Designing a minibinder for Salmonella ZraP

The target was the signaling pathway modulator ZraP from Salmonella typhimurium.

Target sequence: GHHWGNNDGMWQQGGSPLTTEQQATAQKIYDDYYTQTSALRQQLISKRYEYNALLTASSPDTAKINAVAKEMESLGQKLDEQRVKRDVAMAQAGIPRGAGMGYGGCGGYGGGYHRGGGHMGMGNW

Starting binder sequence: DLEARMDSLYNSALDVLASYLSREGMLEIDRLYHKYEAKVIILGSEEAFREFRESVRRVVREVKAAQ

Structure prediction before any mutation:
Amino acid sequence: GHHWGNNDGMWQQGGSPLTTEQQATAQKIYDDYYTQTSALRQQLISKRYEYNALLTASSPDTAKINAVAKEMESLGQKLDEQRVKRDVAMAQAGIPRGAGMGYGGCGGYGGGYHRGGGHMGMGNW
Amino acid sequence: DLEARMDSLYNSALDVLASYLSREGMLEIDRLYHKYEAKVIILGSEEAFREFRESVRRVVREVKAAQ
Repeated sequence: GHHWGNNDGMWQQGGSPLTTEQQATAQKIYDDYYTQTSALRQQLISKRYEYNALLTASSPDTAKINAVAKEMESLGQKLDEQRVKRDVAMAQAGIPRGAGMGYGGCGGYGGGYHRGGGHMGMGNW
Repeated sequence: DLEARMDSLYNSALDVLASYLSREGMLEIDRLYHKYEAKVIILGSEEAFREFRESVRRVVREVKAAQ
């Protein structure tokens, strides 16, 4: 159909959005990543659950908490390797980096444990 | 940026759901994140982000209501 991202004159130089086919390809690459990382993501969820449970104990066990945190880091690293493979597949498909990605791409690994620290998010509800 | 906001919401929701002892809720947050991830990160869609946020809020509300 007609598309004019905002107005028909603004996009006439070819700042086109992704084609329907590119969107479908990107979605498939991301869906495949999700399927292929199922075990890693479930293991990370389980360790994060354990970490939070240990933190709520009346007498927190520092050694156990640190050990679980190290396991979470290891699983996160393995998941990050799979994210790189996903990103390579996107690049090989010729799909440009998205407008939502941070400059330089470092933050693009978000959604894992690496970026969950600090006072983030409690006020976002 | 939208990616940072998605990650913040994801991680906050996981911590809240863990505190309510809801592993199933945590797994649903993970599913929702990946459902919207391409639209938000690749397409920069504010609408997809808002849908993700509302879906996350619904999961948390449902878990709290079941307590």

All structures and changes in binding described here came from computation, not from experiment.

The first candidate carried the binder mutation R57->E and scored about level with the starting design, which remained the working design. In the binder's third helix, R57 had rested against the target's W125 and hydrogen bonded to its backbone. Glutamate lost the bond but kept the packing, suggesting that a positive charge was dispensable here.

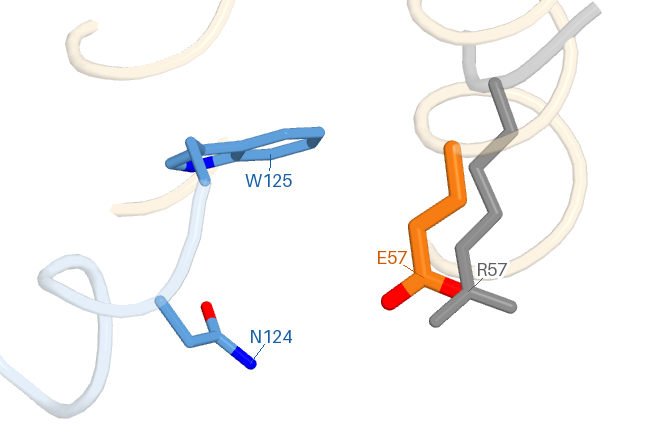
R57->E beside target N124 and W125, with the old side chain in gray, the new one in orange and target residues in blue. Here and below, any dashes link polar atoms that lie close in one sampled model; the discussion ignores those that don't recur across predictions.

S8->H, in the first helix, scored below the working design. Serine had hydrogen bonded to target N124, whereas histidine bonded to and leaned on target W125. The binder shifted, and its A13 lost contact with that tryptophan, so the new ring may have disturbed the existing packing.

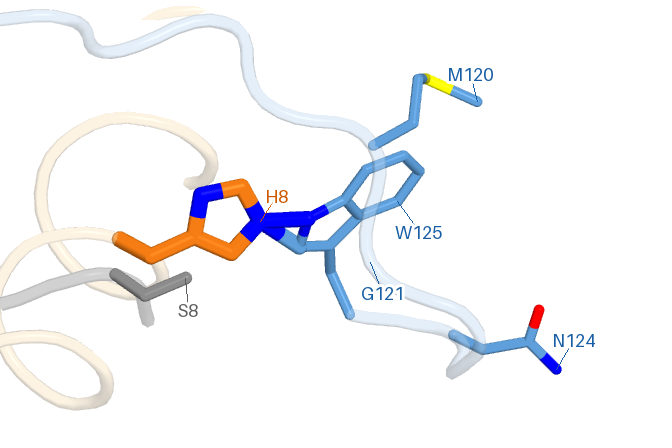
S8->H with target M120, N124 and W125.

The pair S8->L/R31->I scored about the same as the working design and was not kept. Leucine traded the hydrogen bond to target N124 for packing against target H119 and M120, so that bond did not appear essential. In the second helix, position 31 only grazed target Y34 with either side chain.

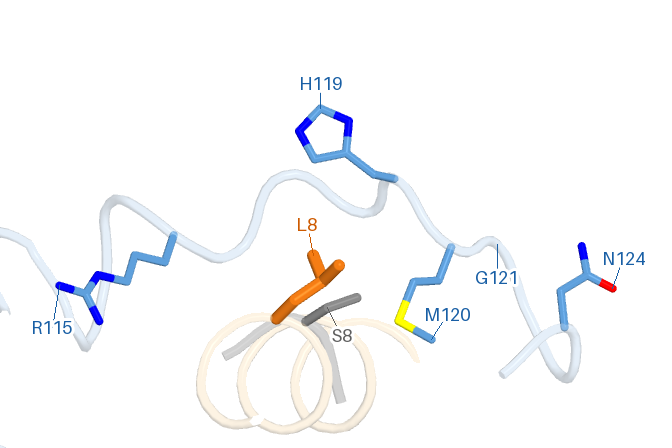
S8->L among target H119, M120 and N124.

With M26->L/L27->M, in the second helix, the score was essentially unchanged, and the working design stood. Binder M26 had reached target I45, R48 and Y49, and leucine held on to I45 and Y49. Position 27 went from lying against target I45 to merely brushing it and Q42. This patch seemed to tolerate some exchange of hydrophobic side chains.

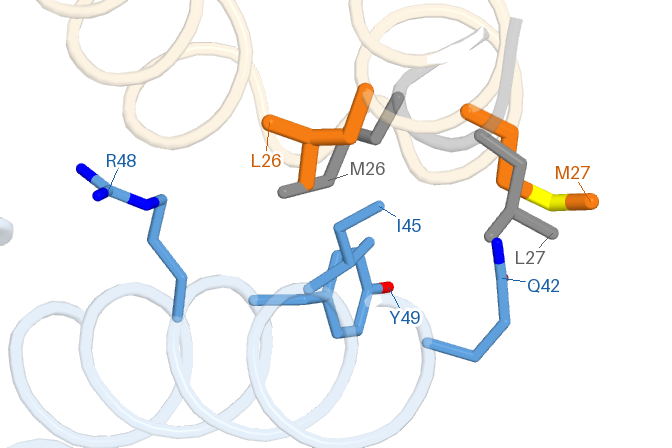
M26->L/L27->M facing target Q42, I45, R48 and Y49.

Next came A18->D/R57->F, which scored far below the working design. Binder A18, in the first helix, had sat against target N52, and binder R57 against target W125, but the mutant could not be placed reliably on ZraP. Burying a charge where alanine had fitted might have been costly, though there were no dependable contacts to show which mutation was responsible.

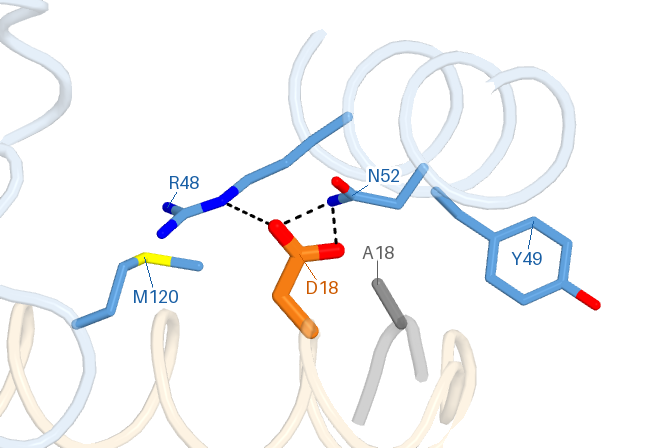
A18->D near target R48, Y49 and N52.

A38->R scored above the working design and replaced it. This second-helix alanine had scarcely reached target Q27, while the longer arginine lay against target Y30. The binder also moved, and its E3 formed salt bridges with target R83 and R86, and its D7 with R83. Together with the packing on the aromatic ring, these probably outweighed losses such as the salt bridge from binder E37 to target R86.

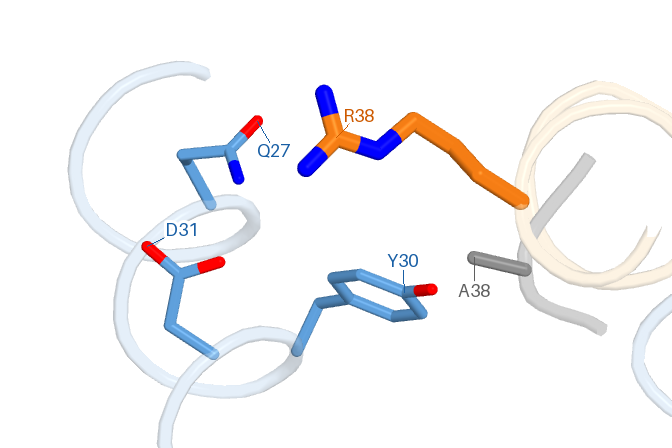
A38->R with target Q27, Y30 and D31.

N11->T/D15->W scored below the working design, which now carried R38. Both first-helix residues had held target R48, N11 through hydrogen bonds and D15 through a salt bridge. Their replacements instead touched target G112 and G118, respectively. Depriving the arginine of these polar partners was a likely cost, although neither mutation was tried alone.

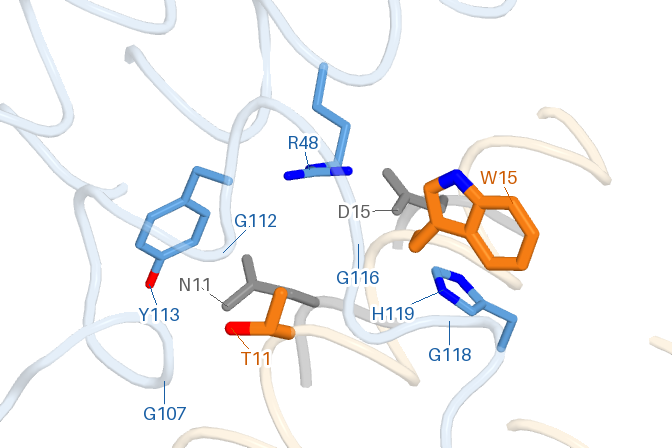
N11->T/D15->W around target R48, G112 and G118.

Shortening a second-helix side chain with I42->V made no appreciable difference to the score, so isoleucine stayed. It had contacted target W11 and M101, while valine, in a shifted pose, met target Y30. One hydrophobic contact apparently compensated for another.

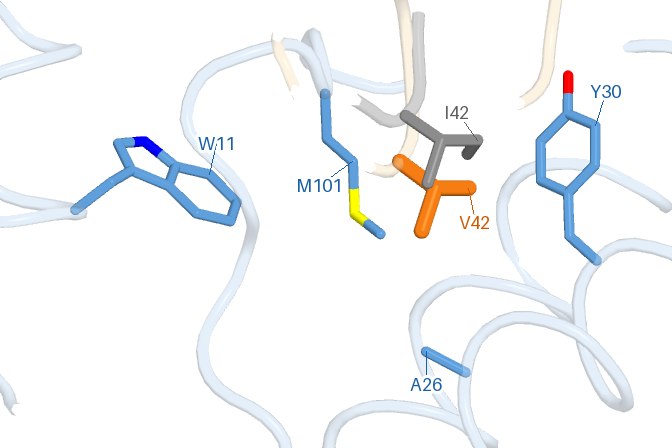
I42->V with target W11, Y30 and M101.

The candidate A13->I/R53->I scored below the working design. Binder A13, in the first helix, had nestled against target W125, but isoleucine found no lasting partner. Position 53, in the third helix, had none before or after. As the pose changed, binder L9 also left W125 and binder N11 lost its bonds to target R48. A branched side chain may have been too bulky at position 13, though an effect of R53->I could not be excluded.

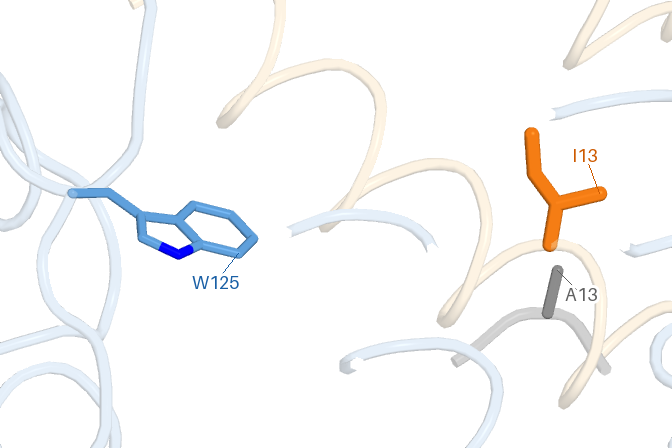
A13->I beside target W125.

R23->K, at the start of the second helix, scored on a par with the working design and was not adopted. Like arginine, lysine hydrogen bonded to target S46 and lay along target Y49. Contacts rearranged elsewhere, but locally the two long, positive side chains appeared interchangeable.

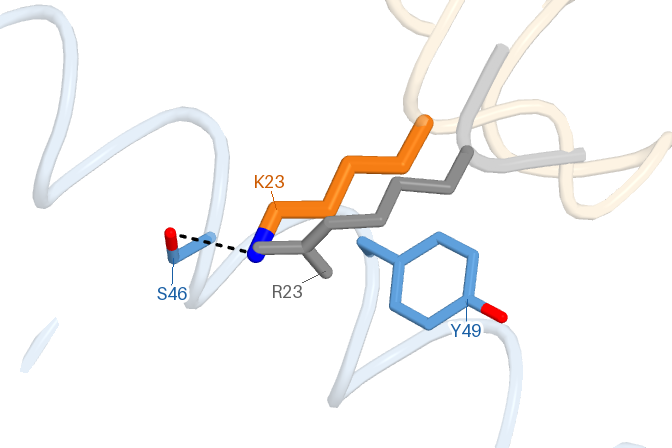
R23->K next to target S46 and Y49.

H34->R/E37->S, also in the second helix, scored slightly above the working design and was carried forward alongside R38. Arginine kept histidine's packing against target Y34 and added a hydrogen bond to it. Serine gave up glutamate's salt bridge with target R41 and hydrogen bonded to target Y30 instead of packing on it. Tyrosine offers a hydroxyl as well as a ring, and the new bonds may explain the small gain, which could not be assigned to either mutation alone.

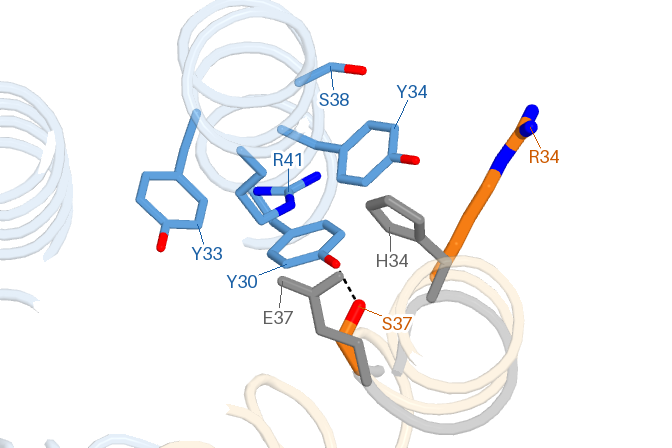
H34->R/E37->S with target Y30, Y34 and R41.

The combination S8->Q/S12->L/A18->L/E47->R scored below this updated working design. In the first helix, Q8 reached target C106, Y109 and M122, L12 added target M120 and M122 to its contact with W125, and L18 added target Y49 and Y113 to R48 and N52. In the third helix, R47 removed a negative charge near target D8 but made no stable contact. Meanwhile, binder V16 lost target M122, and binder L21 lost target Y49 and N52. The larger side chains may have won their contacts by displacing their neighbors.

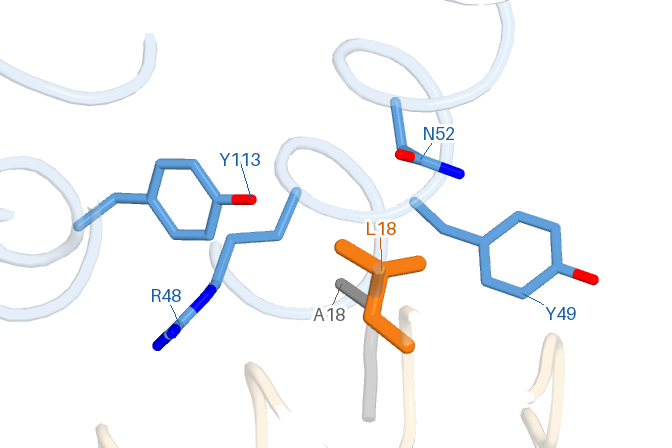
A18->L among target R48, Y49, N52 and Y113.

R23->L/I42->V/E51->R/S55->D scored slightly above the working design, and all four mutations were kept. Leucine preserved arginine's packing against target Y49, and valine touched target A26 as well as Y30. Positions 51 and 55, in the third helix, made no persistent contact in either form. In the adjusted pose, binder V16 reached target W125, binder I41 reached target Y30, and binder Y33 hydrogen bonded to target R41, which lost its salt bridge with binder D30. Because I42->V alone had been neutral in an earlier design, the gain could not be credited to it in particular.

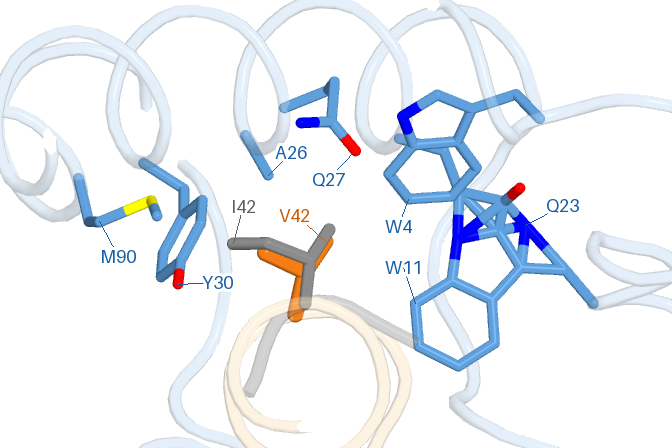
I42->V near target W11, A26 and Y30.

With Y20->H/R34->H/S37->P/R38->A, the score fell below that of the working design. At the end of the first helix, H20 lost tyrosine's contact with target M122. Binder H34 still rested on target Y34, but P37 lost the hydrogen bond to target Y30, and A38 left target Q27 and Y30 for W4. Proline also tends to disrupt helices, so both lost contacts and a strained backbone were plausible causes.

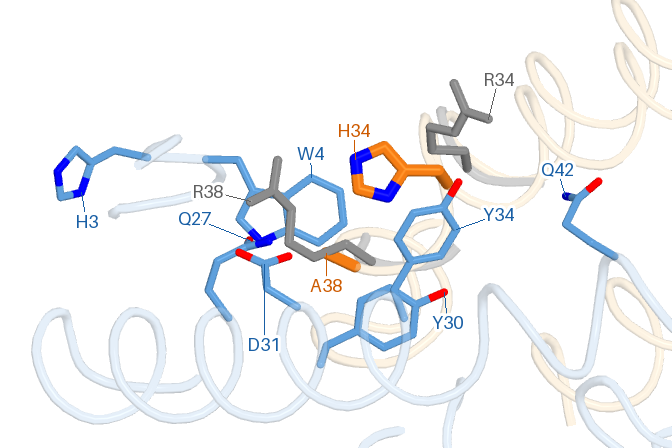
R38->A and R34->H with target W4, Q27, Y30 and Y34.

E3->W/D30->N/S37->M/R38->L scored far below the working design. Tryptophan lay against target R83 and R86 but could not reproduce glutamate's salt bridges. Binder positions 30, 37 and 38 likewise stayed in contact while losing their hydrogen bonds to target Q42, Y30 and Q27, respectively. The salt bridge from binder D7 to target R83 also disappeared. Taken together, the changes suggested that packing was a poor substitute for this polar network.

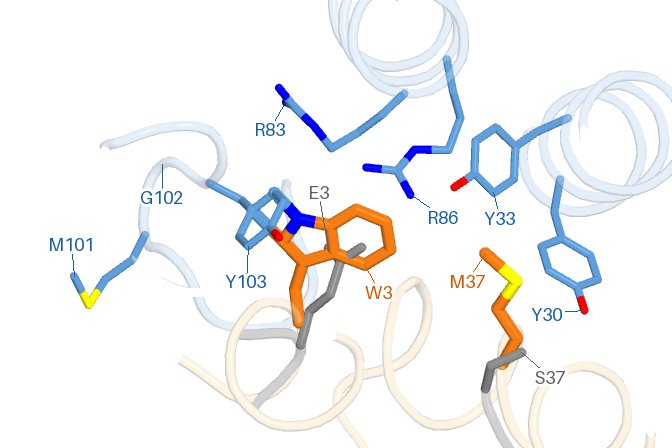
E3->W and S37->M with target Y30, Y33, R83 and R86.

L43->F, at the end of the second helix, scored about even with the working design and was set aside. Leucine had touched target W11, whereas phenylalanine met target Q23 and Q27 and formed a backbone hydrogen bond with target A99. Binder E3 and D7 lost their salt bridges to target R83, perhaps cancelling any benefit.

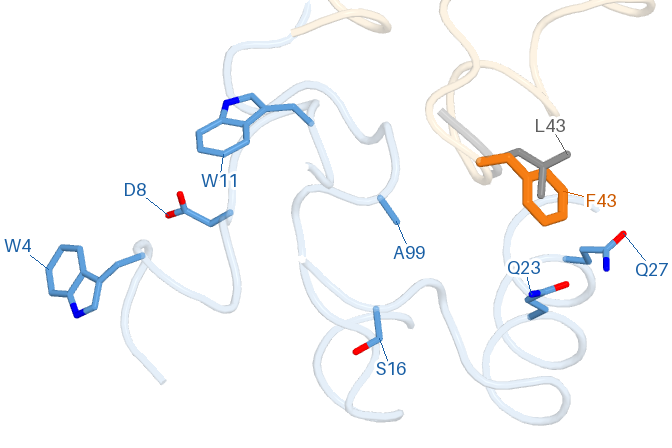
L43->F with target W11, Q23, Q27 and A99.

The best design overall combined R23->L/H34->R/E37->S/A38->R/I42->V/E51->R/S55->D. It scored far above the starting design in predicted binding, and its interface was modelled with confidence.

Final binder sequence: DLEARMDSLYNSALDVLASYLSLEGMLEIDRLYRKYSRKVIVLGSEEAFRRFREDVRRVVREVKAAQ

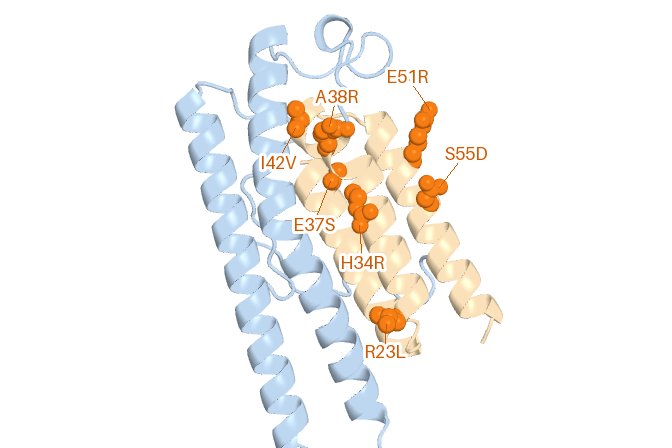
The whole final complex, with ZraP in pale blue, the binder in pale orange and side chains that differ from the start as orange spheres.

The predictions favored a binder that gave ZraP's arginines polar partners: acidic E3 and D7 for target R83, with E3 also reaching R86, and N11 and D15 for target R48. Along the second helix, they favored hydrogen bonding combined with packing. Arginine at position 38, against target Q27 and Y30, was the only mutation to help on its own. Binder S37 bonded to target Y30, R34 lay against target Y34, and binder D30 and Y33 bonded to target Q42 and R41.

Hydrophobic side chains carried much of the remaining modelled interface. Binder L14, A18, L21, L23 and M26 covered the target helix from I45 to A53, and binder I41 and V42 met target Y30. Binder L9, A13, V16, V56 and V60 surrounded target W125. Positions 23, 26 and 42 accepted similar side chains. The predictions argued against replacing the polar network with hydrophobic residues or putting proline in the second helix, and for keeping positions 13 and 18 small and uncharged, although each of those warnings came from candidates with several mutations at once.